# Design review: a minibinder against 8-oxo-dGTP diphosphatase

Target, an 8-oxo-dGTP diphosphatase from Rhodobacterales: MNRRFGRQPLTGQRYTPRPGVYAIIDAGDGLLATFQEEPRPELQLPGGGIDPGESPQGALAREVMEETGYAIHGLRRLGMFHRFTYMPEYDLHAQKQCHIYAARLGPRRSEPTEDGHSAVFLPWAEACDLLAVSGDRHFVSRWLKLRR

Starting minibinder, 69 residues: VSEDAREAVREMGREQLGLELTDAQVEEIAGRAIRIVAPNARYEGKGASSPEWRFFVATSLYRLGERLQ

The two are predicted to dock like this:
Amino acid sequence: MNRRFGRQPLTGQRYTPRPGVYAIIDAGDGLLATFQEEPRPELQLPGGGIDPGESPQGALAREVMEETGYAIHGLRRLGMFHRFTYMPEYDLHAQKQCHIYAARLGPRRSEPTEDGHSAVFLPWAEACDLLAVSGDRHFVSRWLKLRR
Amino acid sequence: VSEDAREAVREMGREQLGLELTDAQVEEIAGRAIRIVAPNARYEGKGASSPEWRFFVATSLYRLGERLQ
Repeated sequence: MNRRFGRQPLTGQRYTPRPGVYAIIDAGDGLLATFQEEPRPELQLPGGGIDPGESPQGALAREVMEETGYAIHGLRRLGMFHRFTYMPEYDLHAQKQCHIYAARLGPRRSEPTEDGHSAVFLPWAEACDLLAVSGDRHFVSRWLKLRR
Repeated sequence: VSEDAREAVREMGREQLGLELTDAQVEEIAGRAIRIVAPNARYEGKGASSPEWRFFVATSLYRLGERLQ
């Protein structure tokens, strides 16, 4: 089922499909999120785009390591949603195809390497309010019910 | 909650909402931001100047502004 979250697409605007993978990373009493300062301050699930030739799980592990410095394990695909957004850093109107995974937090292996991102551990109760993307909030809410 | 944190929240309230926050509003907003940040003991700079702390304050002020309309 392809759910759409967020804004309606602009009439007449072409949107570039942009597949991506994002993780609900269980740290026990909360989740690992990323805080992004640019283009505007917001909290997101760690993740990003899938490079050509890259498996979805390989891409997710790479993105989480780059953004947070943590390894992850126990990856399980939960589903996907679409959102339409303008990405000013790329001058791109994107149809983001957000594939959502559950994962368990692994060891910290490095400093984060991606500028403008920082790791934040959020209590579960706060994550459902604070995550910027409505599809992320939807999947976190569903995950909290399932993990019980 | 430090006096520096309280003053930062008051300043942000004036900037974002045009309001002088009550002491209770200041304590609630600053306290929430600290409770979110505090479990991240590995992350230095958890004071009023951290971008994460300021983001949590700004989010709480946005919610307060919605309630006042």

The site on the target ran from Phe35 and Ser118, across a hydrophobic patch of Leu43, Val120, Leu122 and Leu130, to the acidic helix residues Glu126 and Asp129. The binder met it with helix 2, helix 3 and the loop between them.

All structures and outcomes were computed rather than measured, with each effect judged by comparing predicted interfaces. Every round made one or two swaps in the baseline, the best binder up to that point.

## The interface edges and the connecting loop

Round 1 put tyrosine in place of Arg32 and glutamine in place of Glu52, and predicted binding was essentially unchanged. On helix 2, Arg32 had formed salt bridges with the target's Glu126 and Asp129, whereas tyrosine lay against Glu126 and hydrogen-bonded to it. On helix 3, glutamine preserved the glutamate's packing against target Phe35 and its hydrogen bond to Ser118, suggesting that a neutral polar group could serve there. Neither swap was kept.

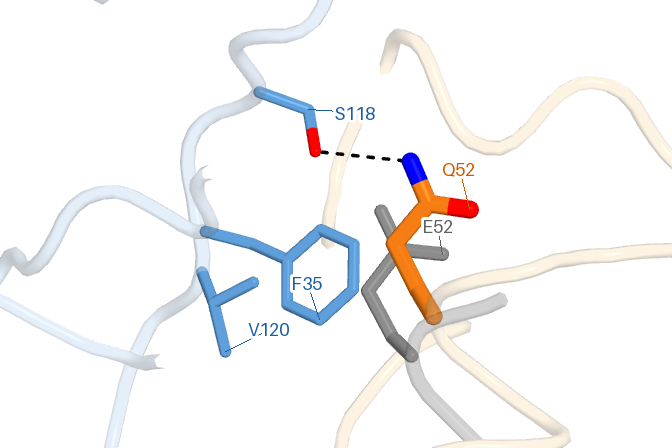
Glutamine (new, orange) in place of Glu52 (old, gray), with the target's Phe35, Ser118 and Val120 in blue. The close-ups each come from a single predicted structure, whose polar contacts are dashed; the text follows the consensus of the predictions, so the two can differ.

With tryptophan in place of Ala41 and glutamine in place of Arg42, round 2 ranked higher and became the baseline. Neither original loop residue had made a steady contact. The tryptophan grazed the target's Tyr70 and Arg108 and the glutamine grazed Ala119, while binder Asn40 lost its hold on target Phe121. Such light contacts did not explain the gain, and neither swap could be credited alone.

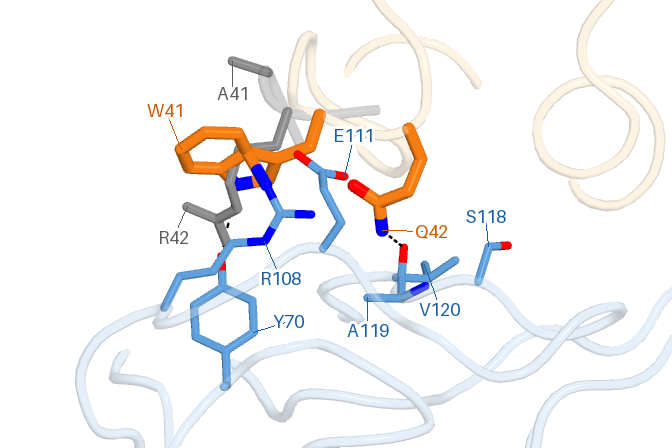
Tryptophan in place of Ala41 and glutamine in place of Arg42 near target Tyr70, Arg108 and Ala119, with the old binder laid onto the new pose.

Round 3 tried aspartate in place of Phe55 and alanine in place of Arg63, both on helix 3, and ranked about level with the baseline. Phe55 had rested against the target's Phe35, Pro41 and Leu43; aspartate kept only Phe35 and sat near the like charge of Glu37. Alanine gave up salt bridges to target Glu126 and Asp129. The binder shifted and its Arg32 gained a salt bridge to Asp129, which may have offset these losses. The baseline stood.

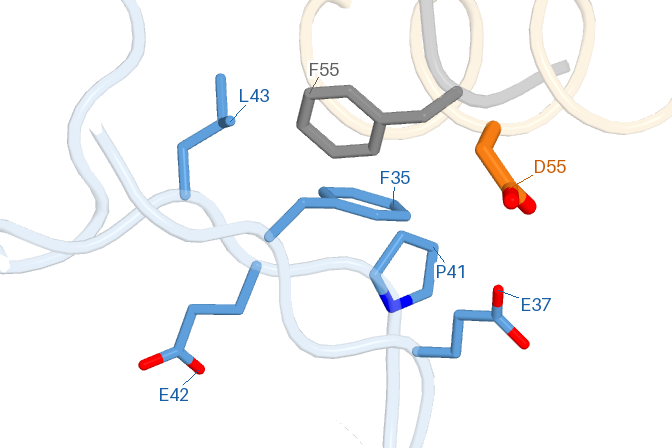
Aspartate in place of Phe55, with target Phe35, Glu37, Pro41 and Leu43.

Leucine in place of Thr59 and asparagine in place of Arg63 reduced predicted binding in round 4. Leucine touched target Leu130 from helix 3 as threonine had, but asparagine made no steady contact with the acidic pair. The pose moved, and binder Phe56 came away from Leu130. Either swap could have contributed.

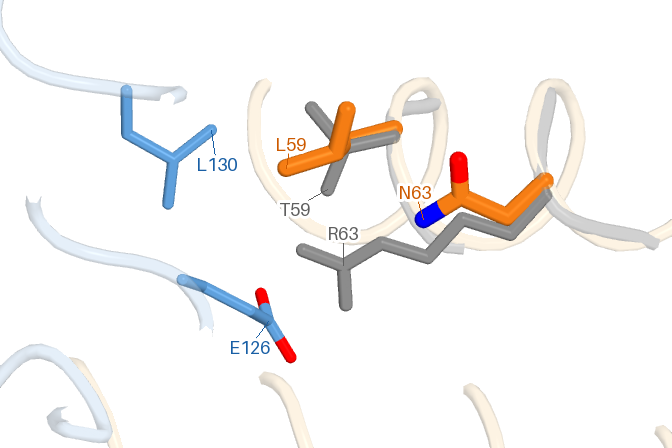
Leucine in place of Thr59 and asparagine in place of Arg63 near target Glu126 and Leu130, with the old binder laid onto the new pose.

In round 5, arginine in place of Gln42 and isoleucine in place of Tyr43 left the ranking much the same. Neither loop position gripped the target before or after. As the pose shifted, binder Pro51 and Glu52 left target Phe35 while binder Arg32 engaged the acidic pair more fully, possibly an even trade. The swaps were not carried forward.

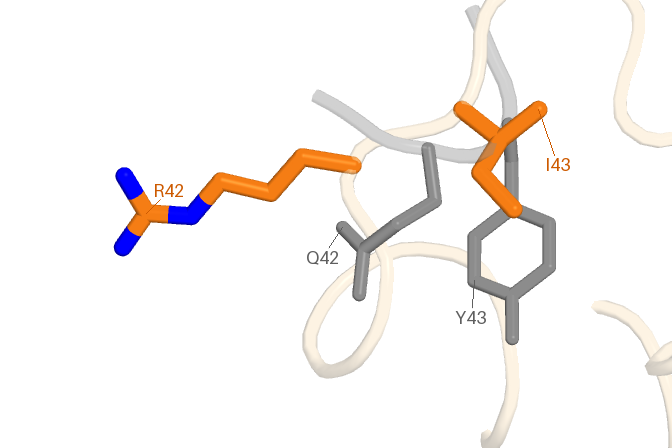
Arginine in place of Gln42 and isoleucine in place of Tyr43, with the old binder laid onto the new pose and no target residue near enough to draw.

## The target's acidic helix and neighbouring strands

Round 6, with histidine in place of Arg63, ranked lower. The salt bridges to the target's Glu126 and Asp129 gave way to a hydrogen bond with Asp129. Histidine is shorter and mostly uncharged, so it was probably a poorer partner for the carboxylates.

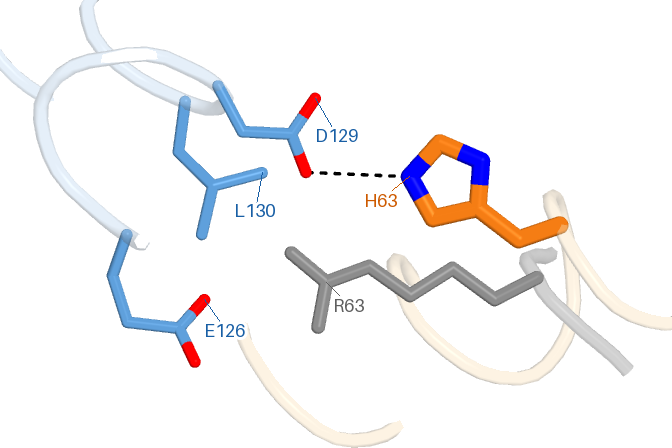
Histidine in place of Arg63, with target Glu126, Asp129 and Leu130.

Methionine went in place of Ile36 in round 7, and predicted binding was sharply reduced. Isoleucine had packed from helix 2 against the target's Pro123 and Glu126. The variant could not be placed with confidence, so its contacts were unknown. One possibility was that the longer side chain lacked room.

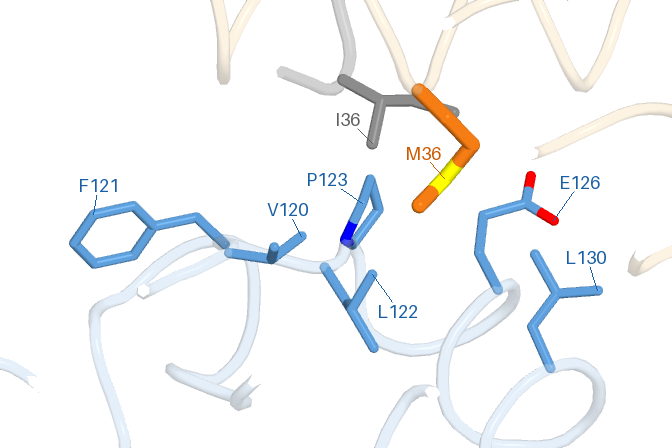
Methionine in place of Ile36, with target Phe121, Leu122, Pro123 and Glu126.

Round 8 combined phenylalanine in place of Tyr43 with tryptophan in place of Glu52 and ranked lower. Phenylalanine gained packing against target Val120. Tryptophan lay against the target's Phe35 and Ser118 but lost the hydrogen bond to the serine, and the binder's Pro51 and Phe56 each lost packing. Bulk at a polar contact may have been the cost, though the swaps were not separated.

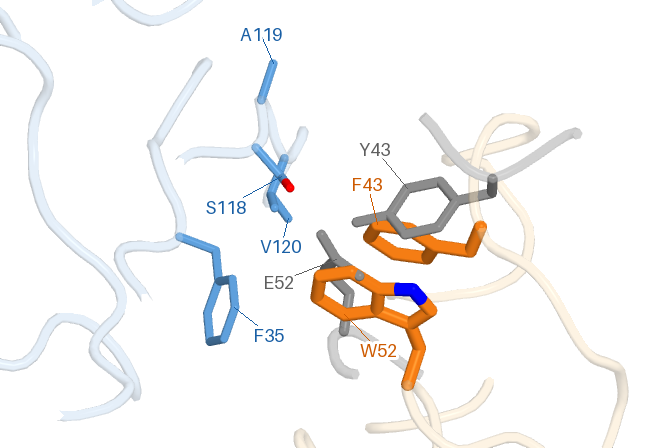
Phenylalanine in place of Tyr43 and tryptophan in place of Glu52, with target Phe35, Ser118 and Val120.

Asparagine in place of Arg63, this time alone, reduced predicted binding in round 9. The short, neutral amide made no steady contact where arginine had bridged target Glu126 and Asp129, and new packing of binder Asn40 against target Val120 evidently did not compensate. This swap could therefore have accounted for the drop in round 4.

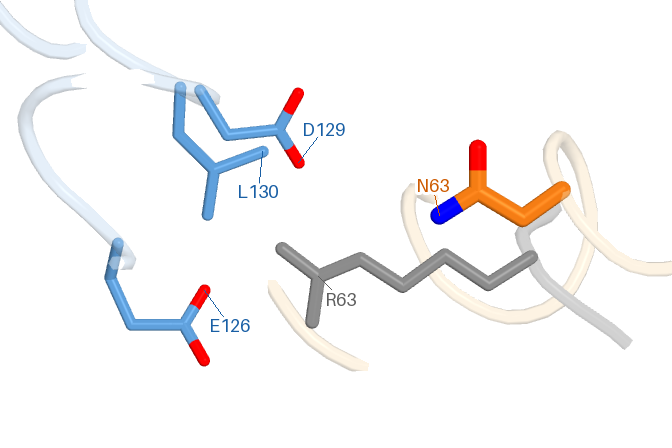
Asparagine in place of Arg63, with target Glu126, Asp129 and Leu130.

Round 10 introduced proline in place of Phe56 and lysine in place of Arg63, and the design ranked far lower. No reliable pose emerged. Phe56 had covered the target's Leu43, Val120, Leu122 and Leu130. Lysine retained the charge that had paired with the acidic helix, whereas proline removed the aromatic ring and tends to disrupt helices, making it the likelier but unproven cause.

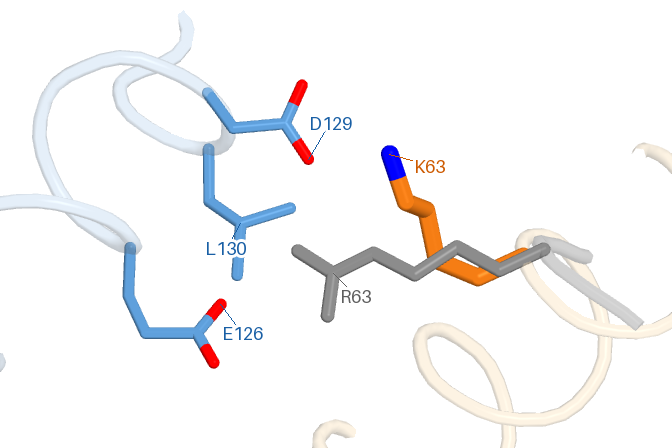
Lysine in place of Arg63 near target Glu126, Asp129 and Leu130, with the variant laid onto the earlier design's pose.

With glutamate in place of Pro51, round 11 ranked lower. Proline had rested against the target's Phe35 and Glu37 from helix 3, and glutamate found no steady partner. The binder shifted, its Glu52 losing target Phe35 and Ser118 and its Phe56 losing Leu130. Since the proline's contacts had vanished harmlessly in rounds 3 and 5, these wider losses or its rigidity may have mattered more.

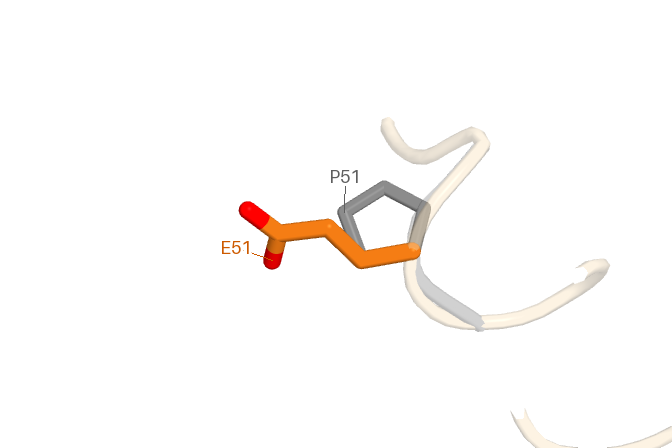
Glutamate in place of Pro51, with the old binder laid onto the new pose and no target residue near enough to draw.

## Binder helix 3 and its surroundings

In round 12, proline in place of Trp41 and glutamate in place of Tyr62 improved predicted binding, and both entered the baseline. Proline brushed the target's Tyr70 and Arg108 as tryptophan had, and position 62 had no steady contact either way. Elsewhere, binder Asn40 packed against target Val120 and regained its hydrogen bond to the Phe121 backbone, while binder Tyr43 bonded to target Ser118. Proline may have steadied the loop, but its share was not isolated.

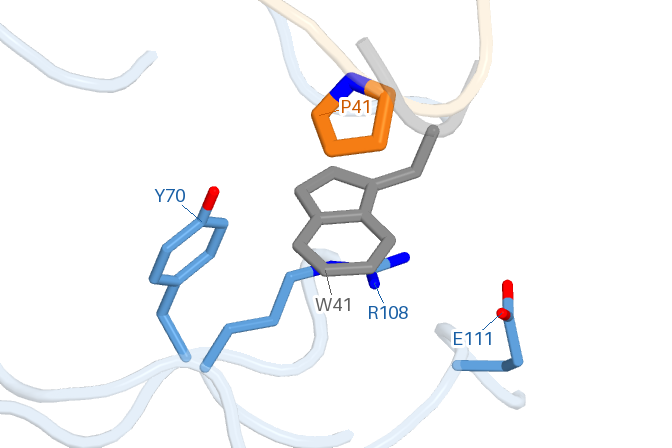
Proline in place of Trp41, with target Tyr70, Arg108 and Glu111.

Isoleucine in place of Arg63 ranked far lower in round 13. The salt bridges to target Glu126 and Asp129 disappeared, as did the bond from binder Tyr43 to target Ser118. A branched hydrocarbon presumably suited this acidic surface poorly. Arginine was not indispensable in every setting, however, since alanine had been tolerated alongside a second swap and a shifted pose.

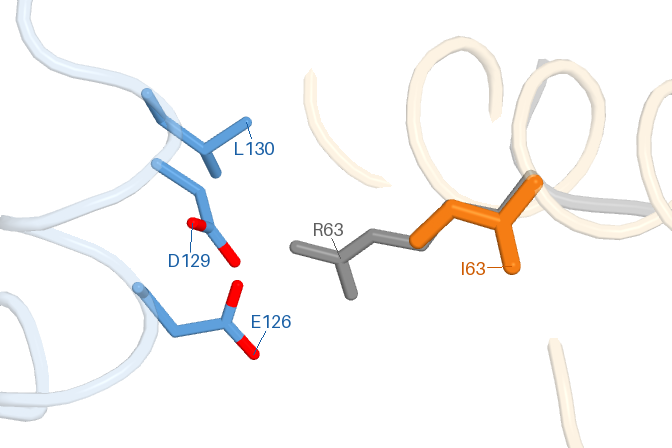
Isoleucine in place of Arg63, with target Glu126, Asp129 and Leu130.

Round 14 set lysine in place of Arg32 and lysine in place of Pro51, and predicted binding was greatly reduced. The arginine had paired with target Glu126, and the proline had touched Phe35 and Glu37. The new pose was too uncertain to interpret, and the loss could not be assigned to either swap.

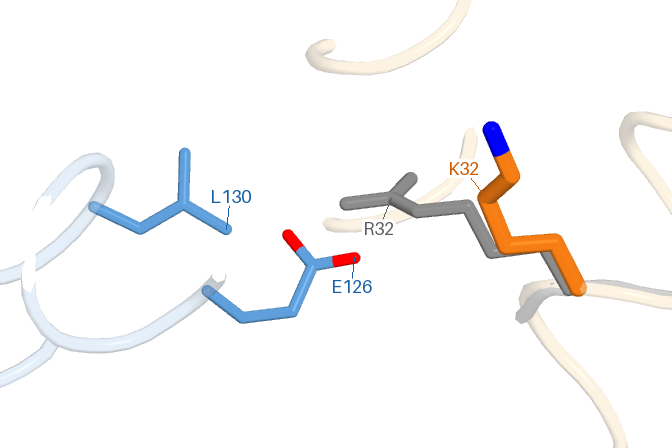
Lysine in place of Arg32 near target Glu126 and Leu130, with the variant laid onto the earlier design's pose.

With methionine in place of Glu52, the round 15 design ranked far lower. Methionine kept the packing against target Phe35 but lost the hydrogen bond to Ser118, and binder Pro51 left target Glu37. Taken with the glutamine and tryptophan variants, this suggested that hydrogen bonding mattered more here than charge or hydrophobic bulk.

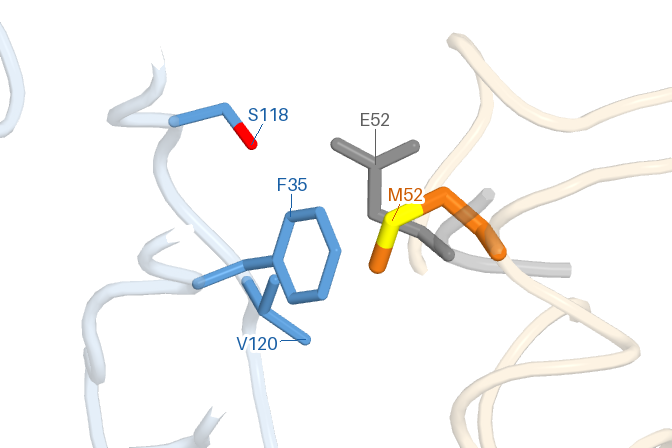
Methionine in place of Glu52, with target Phe35, Ser118 and Val120.

Round 16 paired isoleucine in place of Gln42 with methionine in place of Thr59, strongly reducing predicted binding. Isoleucine only skimmed the target's Ser118 and Ala119, and methionine still met Leu130. Despite new polar contacts to target Asp129, binder Phe56 lost Val120 and binder Arg63 lost Glu126. The larger residue at 59 may have crowded its helix neighbours, although the loop swap could also have contributed.

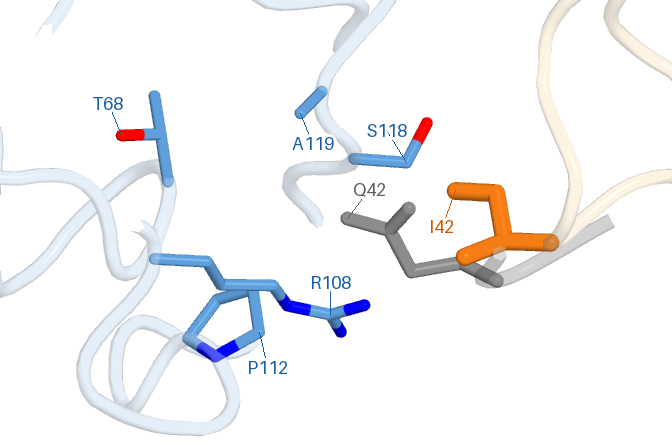
Isoleucine in place of Gln42, with target Arg108, Ser118 and Ala119.

Serine in place of Phe56, in round 17, ranked far lower. The ring had spanned the target's Leu43, Val120, Leu122 and Leu130, and without it no dependable pose was found. As with proline, the likely problem was that a small side chain could not cover this hydrophobic patch.

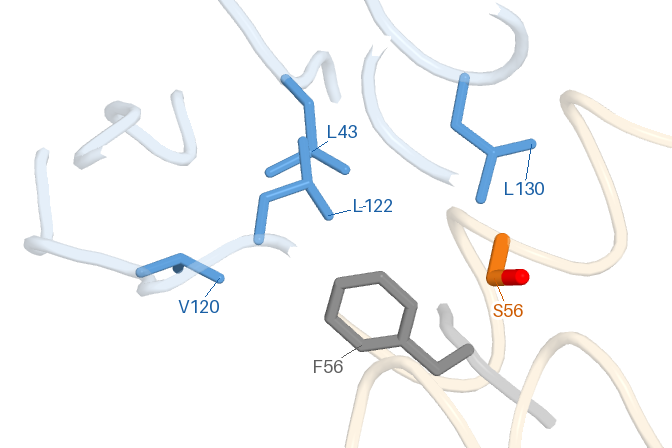
Serine in place of Phe56, with target Leu43, Val120, Leu122 and Leu130.

## Binder helix 2 and the target's Phe121 strand

Round 18 put alanine in place of Pro39, and predicted binding was greatly improved. Proline had made no steady contact, and alanine only grazed target Phe121. Binder Arg32 gained packing against the acidic pair and a salt bridge to Asp129, while the binder's Pro51 lost its packing and its Tyr43 lost the bond to target Ser118. Alanine favors helices, so it may have let helix 2 settle better against the target. This became the baseline.

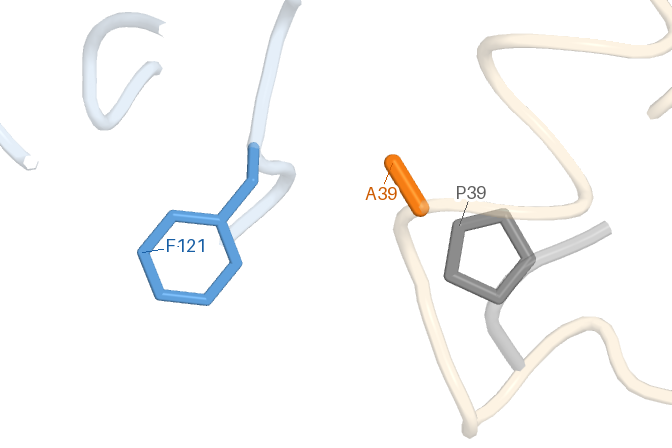
Alanine in place of Pro39 near target Phe121, with the old binder laid onto the new pose.

In round 19, alanine in place of Ile36 ranked higher and was kept. Isoleucine had packed against the target's Leu122 and Glu126, whereas alanine lightly touched Phe121, Pro123 and Leu130. Binder Ala39 now packed against target Phe121 and Pro123, and binder Phe56 gained target Val120 as binder Tyr43 left it. A smaller side chain probably let the helix approach more closely, consistent with the methionine result.

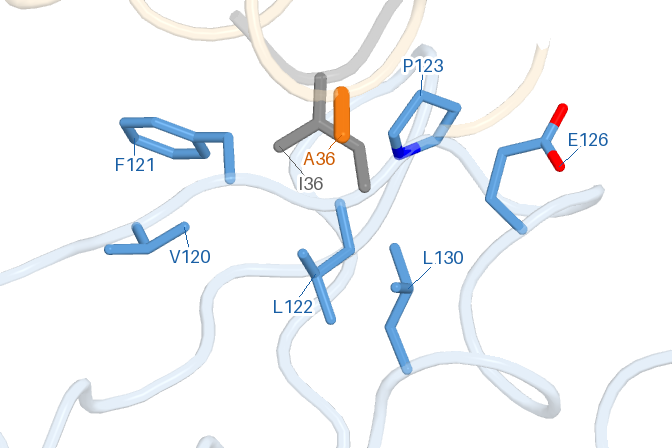
Alanine in place of Ile36, with target Phe121, Leu122, Pro123, Glu126 and Leu130.

## The whole interface

The round 19 design was the best overall and ranked far higher than the start: VSEDAREAVREMGREQLGLELTDAQVEEIAGRAIRAVAANPQYEGKGASSPEWRFFVATSLERLGERLQ

It carried Ala36, Ala39, Pro41, Gln42 and Glu62, and its interface was predicted with confidence.

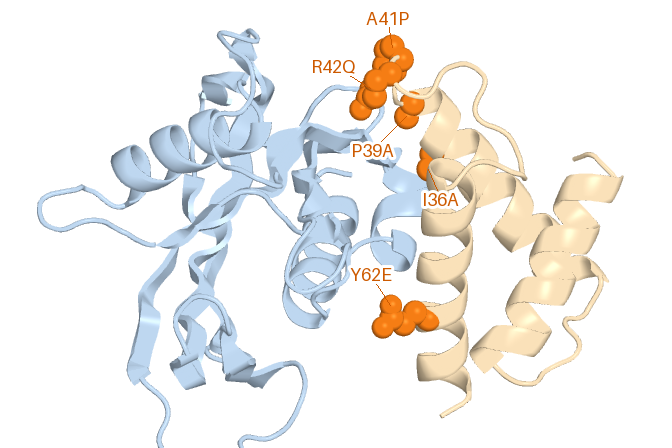
The final complex, with the target pale blue, the binder pale orange and side chains that differ from the start as orange spheres.

The predictions favored a hydrophobic centre with a charged rim. At the centre, binder Phe56 covered target Leu43, Val120 and Leu130, with binder Thr59 also against Leu130. Binder Phe55 added packing around target Phe35 but appeared more replaceable. At the rim, the binder's Arg32, Arg35 and Arg67 paired with the target's Glu126 or Asp129. Binder Glu62 and Glu66 reached target Arg40 and Arg137 respectively, although those pairs were never tested singly. Arginine was preferred at binder position 63, where it ended up against target Asp129 and bonded to the Leu131 backbone.

Along the target's Phe121 strand, the predictions favored small, helix-forming residues at binder positions 36 and 39, followed by a loop whose Asn40 and Gln42 hydrogen-bonded to the target backbone. Glutamate or glutamine suited binder position 52 in the baselines tested, though it held no steady contact in the final pose. The predictions argued against methionine at binder positions 36 or 52, glutamate at 51, neutral replacements for Arg63 on their own, and removing the ring of Phe56. Larger residues at 59 were also suspect, but were tried only in paired swaps.